# Reading a minibinder interface on ribonuclease VapC

The target is VapC, a ribonuclease of the kind found in bacterial toxin–antitoxin systems. Its binding site combines two stretches of chain, each running from helix into loop. One supplies hydrophobic and small polar side chains, while the other places a hydrophobic patch beside positively charged residues.

Target sequence: MIVDVNILLYAVDESSPHHDVAHAWLEDAMNGDVRVGFPWHSLVGFVRIATHPKIFTAPMTGREAWQFVDEWLDHDMAWVPLPTDRHRRVLGRLIDDHYATGNLVPDAHLAALAIEHGVAICSFDTDFARFPEVEWINPLQR

The binder has 63 residues and meets this site with its N-terminal loop and first two helices.

Starting binder: RFKLGVSVAEFELMERIVDLEDEIYGIDIEESNKLAQKLFKMSQKELEAEVARLEKELAEKRQ

The two are predicted to dock like this:
């Protein structure tokens, strides 16, 4: 499986109403027998949001955010899904078939990675219902 | 400590609002943080309406 940005943000943010679900889900996955994929898109998105100076009066520093990235990627179950030679064709088809524009394009990119690697995507974002080609796991669903 | 406090969808709307305000009015970091404090109190529906209002205002400014 691979994780979206919101999984990472909620797992870190103790003030989120989704924190307990996201933290438990990620911990169980990392301690289980299924590899947990961390796309660079999701890792970079985490760092960008957590360090945002215009939104937060006390954001994480870049060093603080990167320490989370290092800890996740040091785990034995962690892997980084890279685009395959098929990414151009798979992503282009998702964009065309589902009219993915603007803020949906990053979601299509993650869906393409999931398809290429034959894995599910884990996300709280209901927009992934638009990509029936990929198995979508929402941690809120039992 | 890092406290997002809102959904990621709400954060993206807030970021869009801050960026639109900056483009239309030229706000600094202090004004941006003050604006964000107000946005943290708004519902997702209210944030969506504010984005739409500012996008219209920007489109009119560019004409």
């Amino acid at each position: 499986m691979i994780v979206d940005v919101n999984i990472l943000l909620y797992a870190v943010d103790e003030s989120s109403p989704h924190h307990d679900v996201a933290h438990a889900w990620l911990e169980d996955a990392m301690n289980g027998d299924v590899r947990v994929g961390f796309p660079w898109h999701s890792l970079v998105g985490f760092v960008r949001i957590a360090t945002h100076p215009k939104i937060f009066t006390a954001p994480m520093t870049g060093r603080e955010a990167w320490q989370f990235v290092d800890e996740w990627l040091d785990h034995d179950m962690a892997w980084v899904p890279l685009p395959t030679d098929r990414h151009r064709r798979v992503l282009g088809r998702l964009i065309d078939d589902h009219y993915a524009t603007g803020n949906l394009v990053p979601d299509a990119h993650l869906a393409a990675l999931a398809i290429e690697h034959g894995v599910a995507i884990c996300s709280f974002d209901t927009d992934f219902a638009r990509f029936p080609e990929v198995e979508w796991i929402n941690p809120l669903q039992r | 400590r890092f406290k997002l406090g809102v959904s990621v969808a709400e954060f993206e709307l807030m970021e869009r609002i801050v960026d639109l305000e900056d483009e239309i009015y030229g706000i600094d970091i202090e004004e941006s943080n003050k604006l964000a404090q107000k946005l943290f109190k708004m519902s997702q529906k209210e944030l969506e309406a504010e984005v739409a209002r500012l996008e219209k205002e920007l489109a009119e400014k560019r004409q």

All structures and binding effects here are computed, not measured, and may be mistaken. Each variant is built from and compared with the parent sequence, meaning the best design up to that point.

## The helix faces and the N-terminal loop

Binder V18, in the first helix, packs against target K54. What does V18A do?

Prediction: The effect is strongly negative, and no reliable binding mode emerges. Valine probably supports the hydrocarbon part of the lysine side chain, which alanine may be too short to reach.

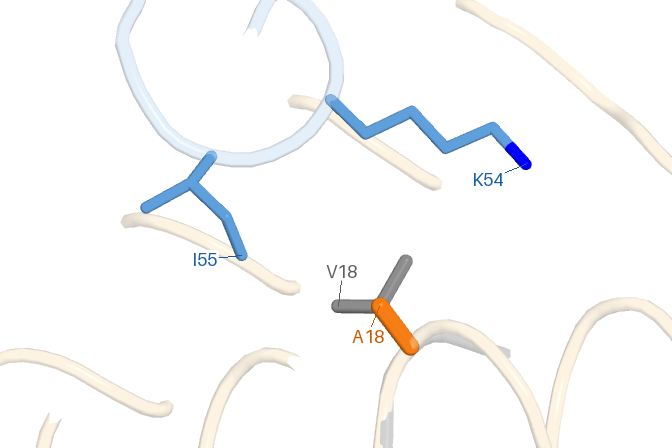
V18A overlaid on the parent pose near target K54 and I55, with the old side chain gray, the new one orange and target residues blue. Here and below, any dashes link polar atoms that lie close in one sampled model; the text counts only contacts that most of the models share.

In the second helix, binder S32 touches target K54 and hydrogen-bonds to its backbone. How does S32W fare?

Prediction: This substitution is highly damaging, leaving the binder's placement uncertain. Serine lies close against the target loop, where a bulky indole ring probably cannot fit.

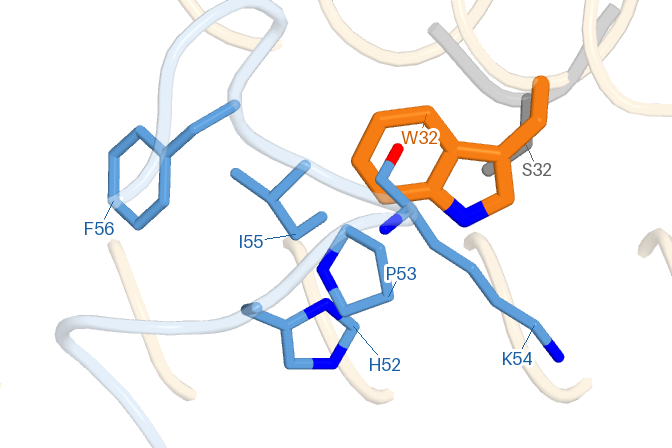
S32W overlaid on the parent pose beside target H52 through F56.

Binder V6, in the loop, grazes target Y10. Binder V8, in the first helix, rests on target N6 and hydrogen-bonds through its backbone to target Y10. What follows from combining V6I and V8W?

Prediction: Affinity is much lower, with no dependable model of the complex. Both side chains grow, so crowding is plausible, but this pair alone cannot show which matters.

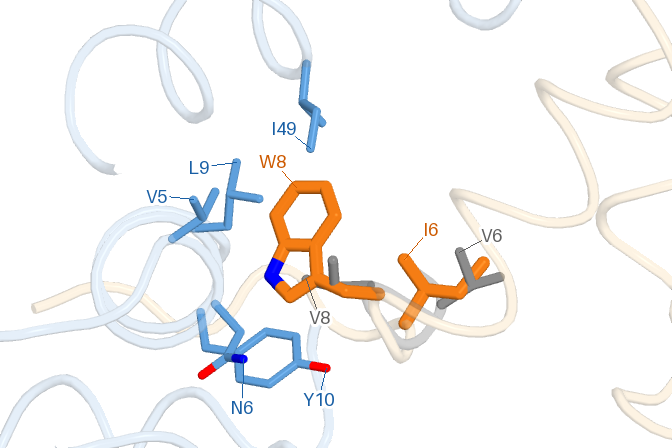
V6I and V8W overlaid on the parent pose near target N6, L9 and Y10.

The backbone of binder G5 forms a hydrogen bond with target D13. What is the effect of G5N in this loop?

Prediction: It is strongly negative, and the variant cannot be docked with confidence. Glycine may allow a bend, or a close approach to the target, that a side chain obstructs.

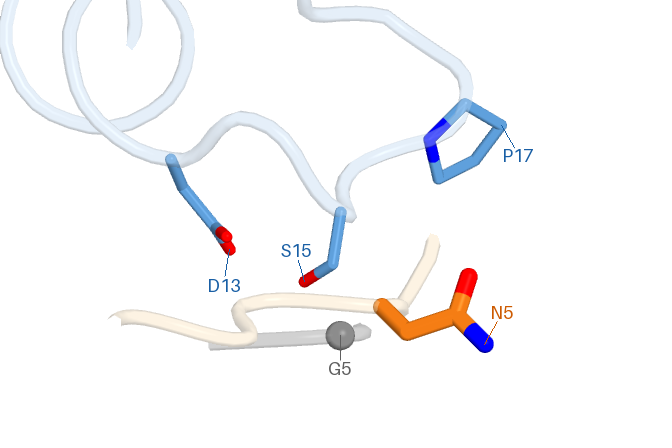
G5N with target D13, S15 and P17.

What happens with V8W alone, at the binder position that meets target N6 and Y10?

Prediction: Affinity is again much lower, and the binding mode is unresolved. Tryptophan is therefore enough to produce a loss like that of the earlier pair, probably by overfilling a valine-sized space. The effect of V6I remains unknown.

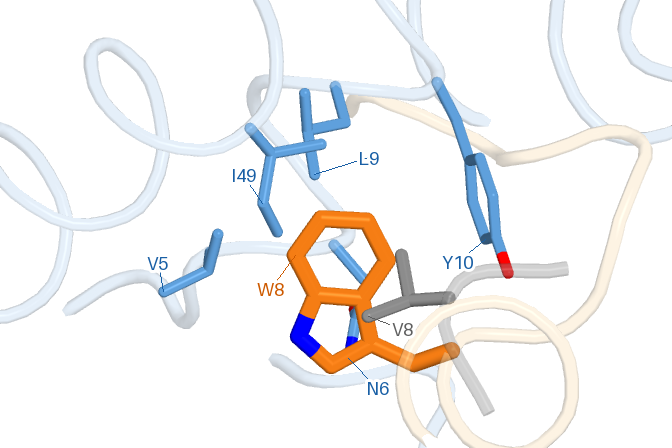
V8W overlaid on the parent pose near target N6, L9, Y10 and I49.

Binder M14, in the first helix, lies against target I55. How does M14Q compare?

Prediction: The substitution is severely damaging and yields no trustworthy complex. Glutamine is close to methionine in length, so polarity is the likelier cause: an amide pressed against isoleucine gives up water without gaining a hydrogen-bond partner.

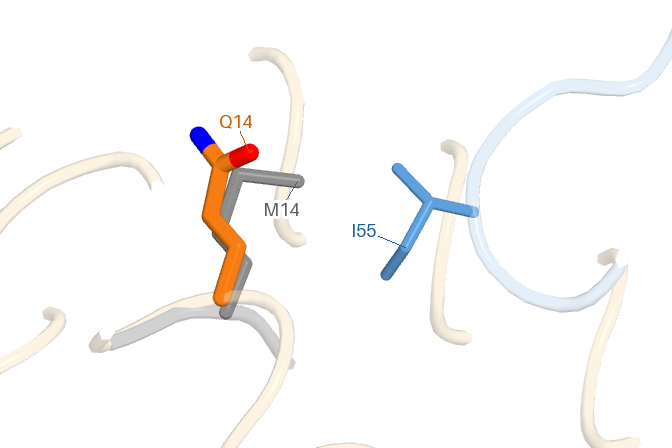
M14Q overlaid on the parent pose next to target I55.

## Around the target's H52 loop

In the first helix, binder F11 contacts target I49, H52, I55 and F56. Binder E15 forms a salt bridge with target R48, and both touches and hydrogen-bonds to target H52. What do F11P and E15D do together?

Prediction: Their effect is strongly negative, with no well-defined bound arrangement. Proline removes an aromatic ring and can distort a helix, while aspartate keeps the charge but shortens its reach. Either or both could be responsible.

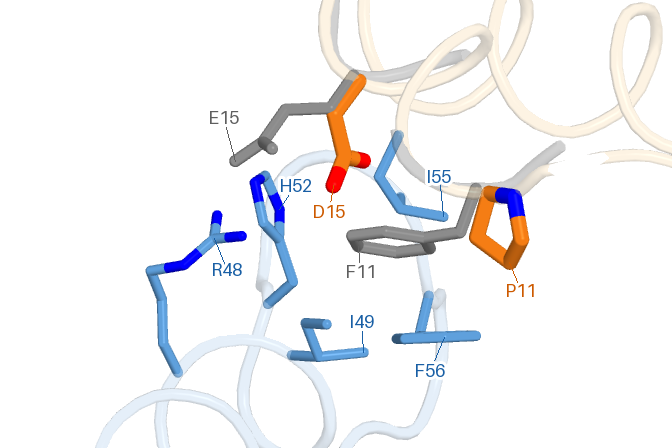
F11P and E15D overlaid on the parent pose among target R48, I49, H52, I55 and F56.

What if the only change is E15A, at the binder residue that engages target R48 and H52?

Prediction: Affinity is lower. The complex still forms in the model, but alanine merely brushes target H52 and I55. Losing the salt bridge and hydrogen bond probably accounts for the decline.

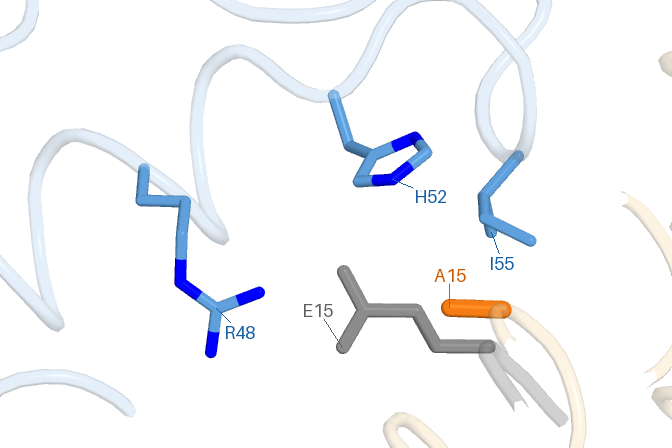
E15A with target R48, H52 and I55.

Binder N33, in the second helix, hydrogen-bonds to the backbone of target P53 and touches target T57. What results from pairing N33G with V18A, at the binder residue that rests on target K54?

Prediction: The pair is highly damaging, and the binder finds no convincing placement. Glycine removes the side-chain contacts and may loosen the helix, but V18A already causes a large loss alone, so N33G cannot be judged separately.

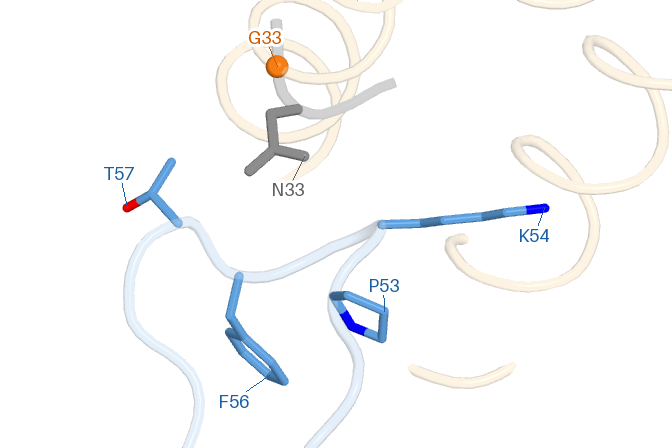
N33G overlaid on the parent pose near target P53, K54, F56 and T57.

Returning to binder S32 and its hydrogen bond to the backbone of target K54, what does S32A do?

Prediction: It is tolerated, with essentially unchanged affinity, and the parent sequence stays as it is. Alanine still packs against target K54 without the hydrogen bond, while binder F2 loses contact with target L9. Taken with S32W, this suggests that small size matters more here than the hydroxyl.

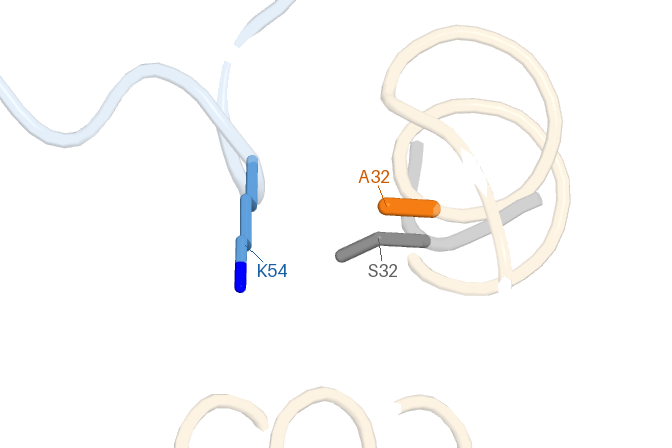
S32A beside target K54.

## The binder's loop and second helix

Binder F2, near the start of the loop, nestles among target L9, D13, A50, F56 and M60. How does F2Y affect binding?

Prediction: The effect is negative. Tyrosine retains only the contact with target M60. Its hydroxyl is probably hard to accommodate in this mostly nonpolar pocket, displacing the ring.

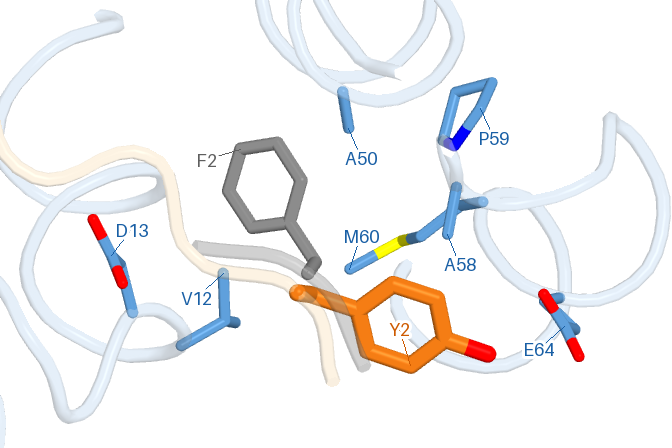
F2Y with nearby target residues including D13, A50 and M60.

Binder L4 packs against target L9, D13 and F56, and its backbone hydrogen-bonds to that aspartate. What is expected of L4T?

Prediction: Affinity is far lower, and no reliable complex is obtained. Threonine is shorter and more polar than leucine, so it probably covers the hydrophobic surface poorly.

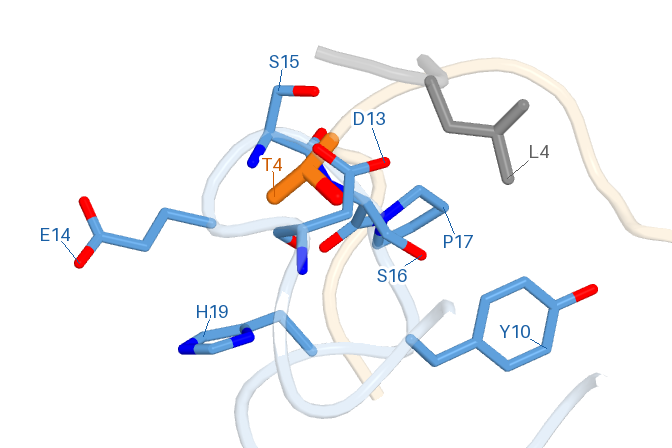
L4T overlaid on the parent pose near target Y10 and D13 through P17.

Consider binder N33 again, with its contacts to target P53 and T57. What does N33H do?

Prediction: The substitution is advantageous and enters the parent sequence. Histidine keeps the hydrogen bond to the backbone of target P53, adds one to the backbone of target F56, and packs against target K54 and T57. Binder I29 loses its contact with target P53. The imidazole ring seems to suit this loop by combining hydrogen bonding with a broader packing surface.

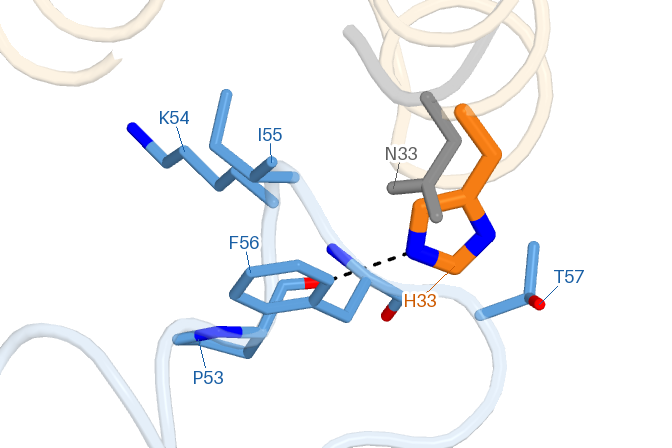
N33H alongside target P53 through T57.

Binder L4 now touches target D13 and F56, keeping its backbone hydrogen bond, while binder F40 in the second helix covers target I55 and F56. How do L4N and F40S fare together?

Prediction: The combined effect is strongly negative, leaving the binding mode undetermined. Both substitutions put smaller, polar groups where hydrophobic ones meet target F56. That is a plausible cause, although their shares cannot be separated.

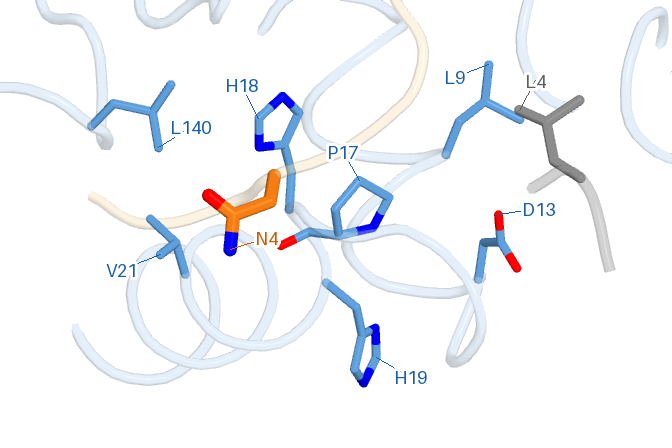
L4N overlaid on the parent pose near target L9, D13 and P17.

## The first helix and the loop leading into it

Binder E12, in the first helix, forms a salt bridge with target R48. Binder Q44, in the third helix, has no persistent target contact. What do E12Y and Q44K do together?

Prediction: Affinity is higher, and both substitutions are carried forward. Tyrosine gives up the salt bridge and packs against target I49, the new lysine makes no steady target contact, and binder F2 loses its contact with target D13. Added hydrophobic packing is a plausible explanation, but neither substitution is tested alone.

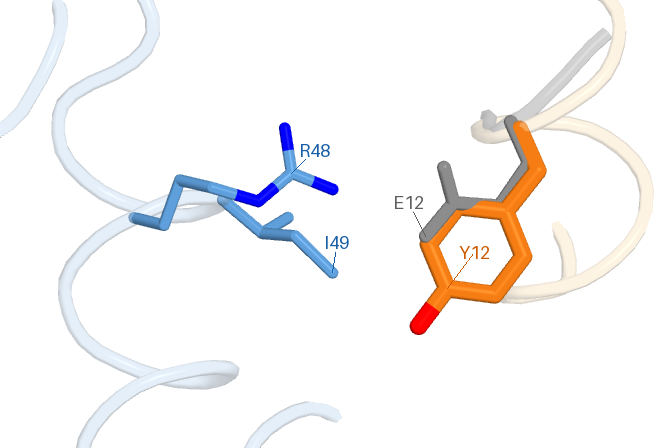
E12Y with target R48 and I49.

With binder L4 still against target D13 and F56, what is the effect of L4M?

Prediction: It is positive, and methionine joins the parent sequence. The side chain packs against target L9 and F56 and no longer against target D13, although the backbone hydrogen bond to that aspartate survives. Together with the threonine and asparagine variants, this suggests a preference for a long nonpolar side chain, with methionine's flexibility helping it fit.

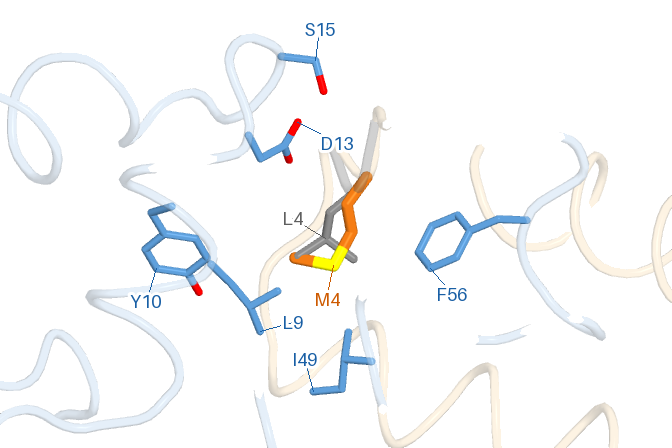
L4M among target residues including L9, D13 and F56.

Binder S7, just before the first helix, only skims target Y10. How does S7V compare?

Prediction: The substitution is highly damaging. Valine makes the same faint contact, but the loop rearranges. Binder F2 leaves target F56 and gains a hydrogen bond between its backbone and that of target E14. Binder V6 now touches target F56 and hydrogen-bonds through its backbone to target D13. These contacts do not readily explain so large a loss. Serine may cap the helix, a role valine's side chain cannot fill.

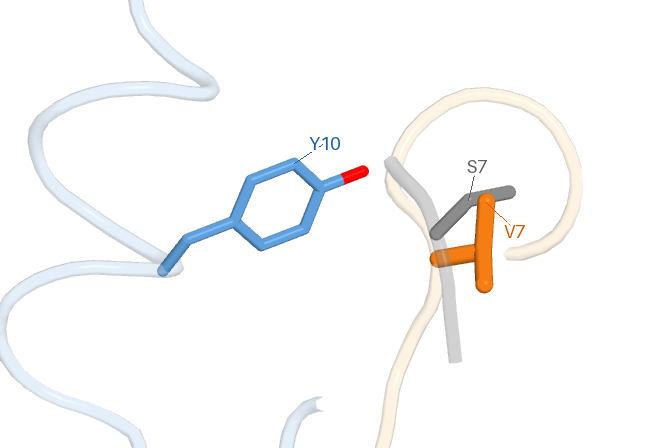
S7V next to target Y10.

Binder E15 retains its salt bridge with target R48 and its hydrogen bond and packing with target H52. What does E15W do?

Prediction: Affinity is much lower. Tryptophan packs against both target residues and still hydrogen-bonds to the histidine, but the salt bridge is gone, and binder V18 loses a contact with target I55. As with E15A, the missing charge probably matters, and the ring's bulk may add to the cost.

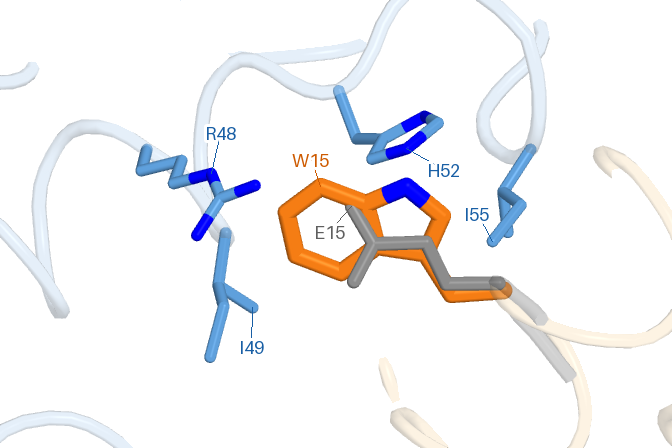
E15W with target R48, I49, H52 and I55.

## The interface as a whole

The best design carries L4M, E12Y, N33H and Q44K. Its predicted affinity is much higher than that of the starting binder, and its interface is modelled with confidence.

Final binder: RFKMGVSVAEFYLMERIVDLEDEIYGIDIEESHKLAQKLFKMSKKELEAEVARLEKELAEKRQ

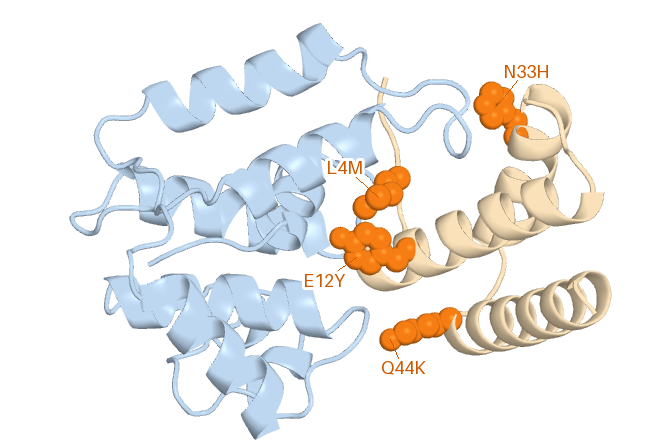
The final complex, with the target pale blue, the binder pale orange and side chains that differ from the start shown as orange spheres.

The predictions favor hydrophobic coverage of target L9, I49, I55 and F56. On the binder, this means phenylalanine at position 2 and methionine at positions 4 and 14. Binder F11 and F40 also cover this patch, though they are altered only in paired substitutions. Tyrosine at binder position 12 extends the coverage and is favored in combination with Q44K.

Around the patch, the models prefer a glutamate at binder position 15 for target R48 and H52, and a histidine at position 33 for the backbone of target P53 and F56. Target K54 is met by binder V18, a small serine or alanine at position 32, and a salt bridge from binder D22 that no variant tests. The binder's loop does best with G5 and S7 retained, and its backbone hydrogen-bonds to target D13.

The changes to avoid, according to these predictions, are bulky rings at binder positions 8 and 32, added polarity at positions 2, 4 and 14, trimming position 18 to alanine, and removing the negative charge at position 15.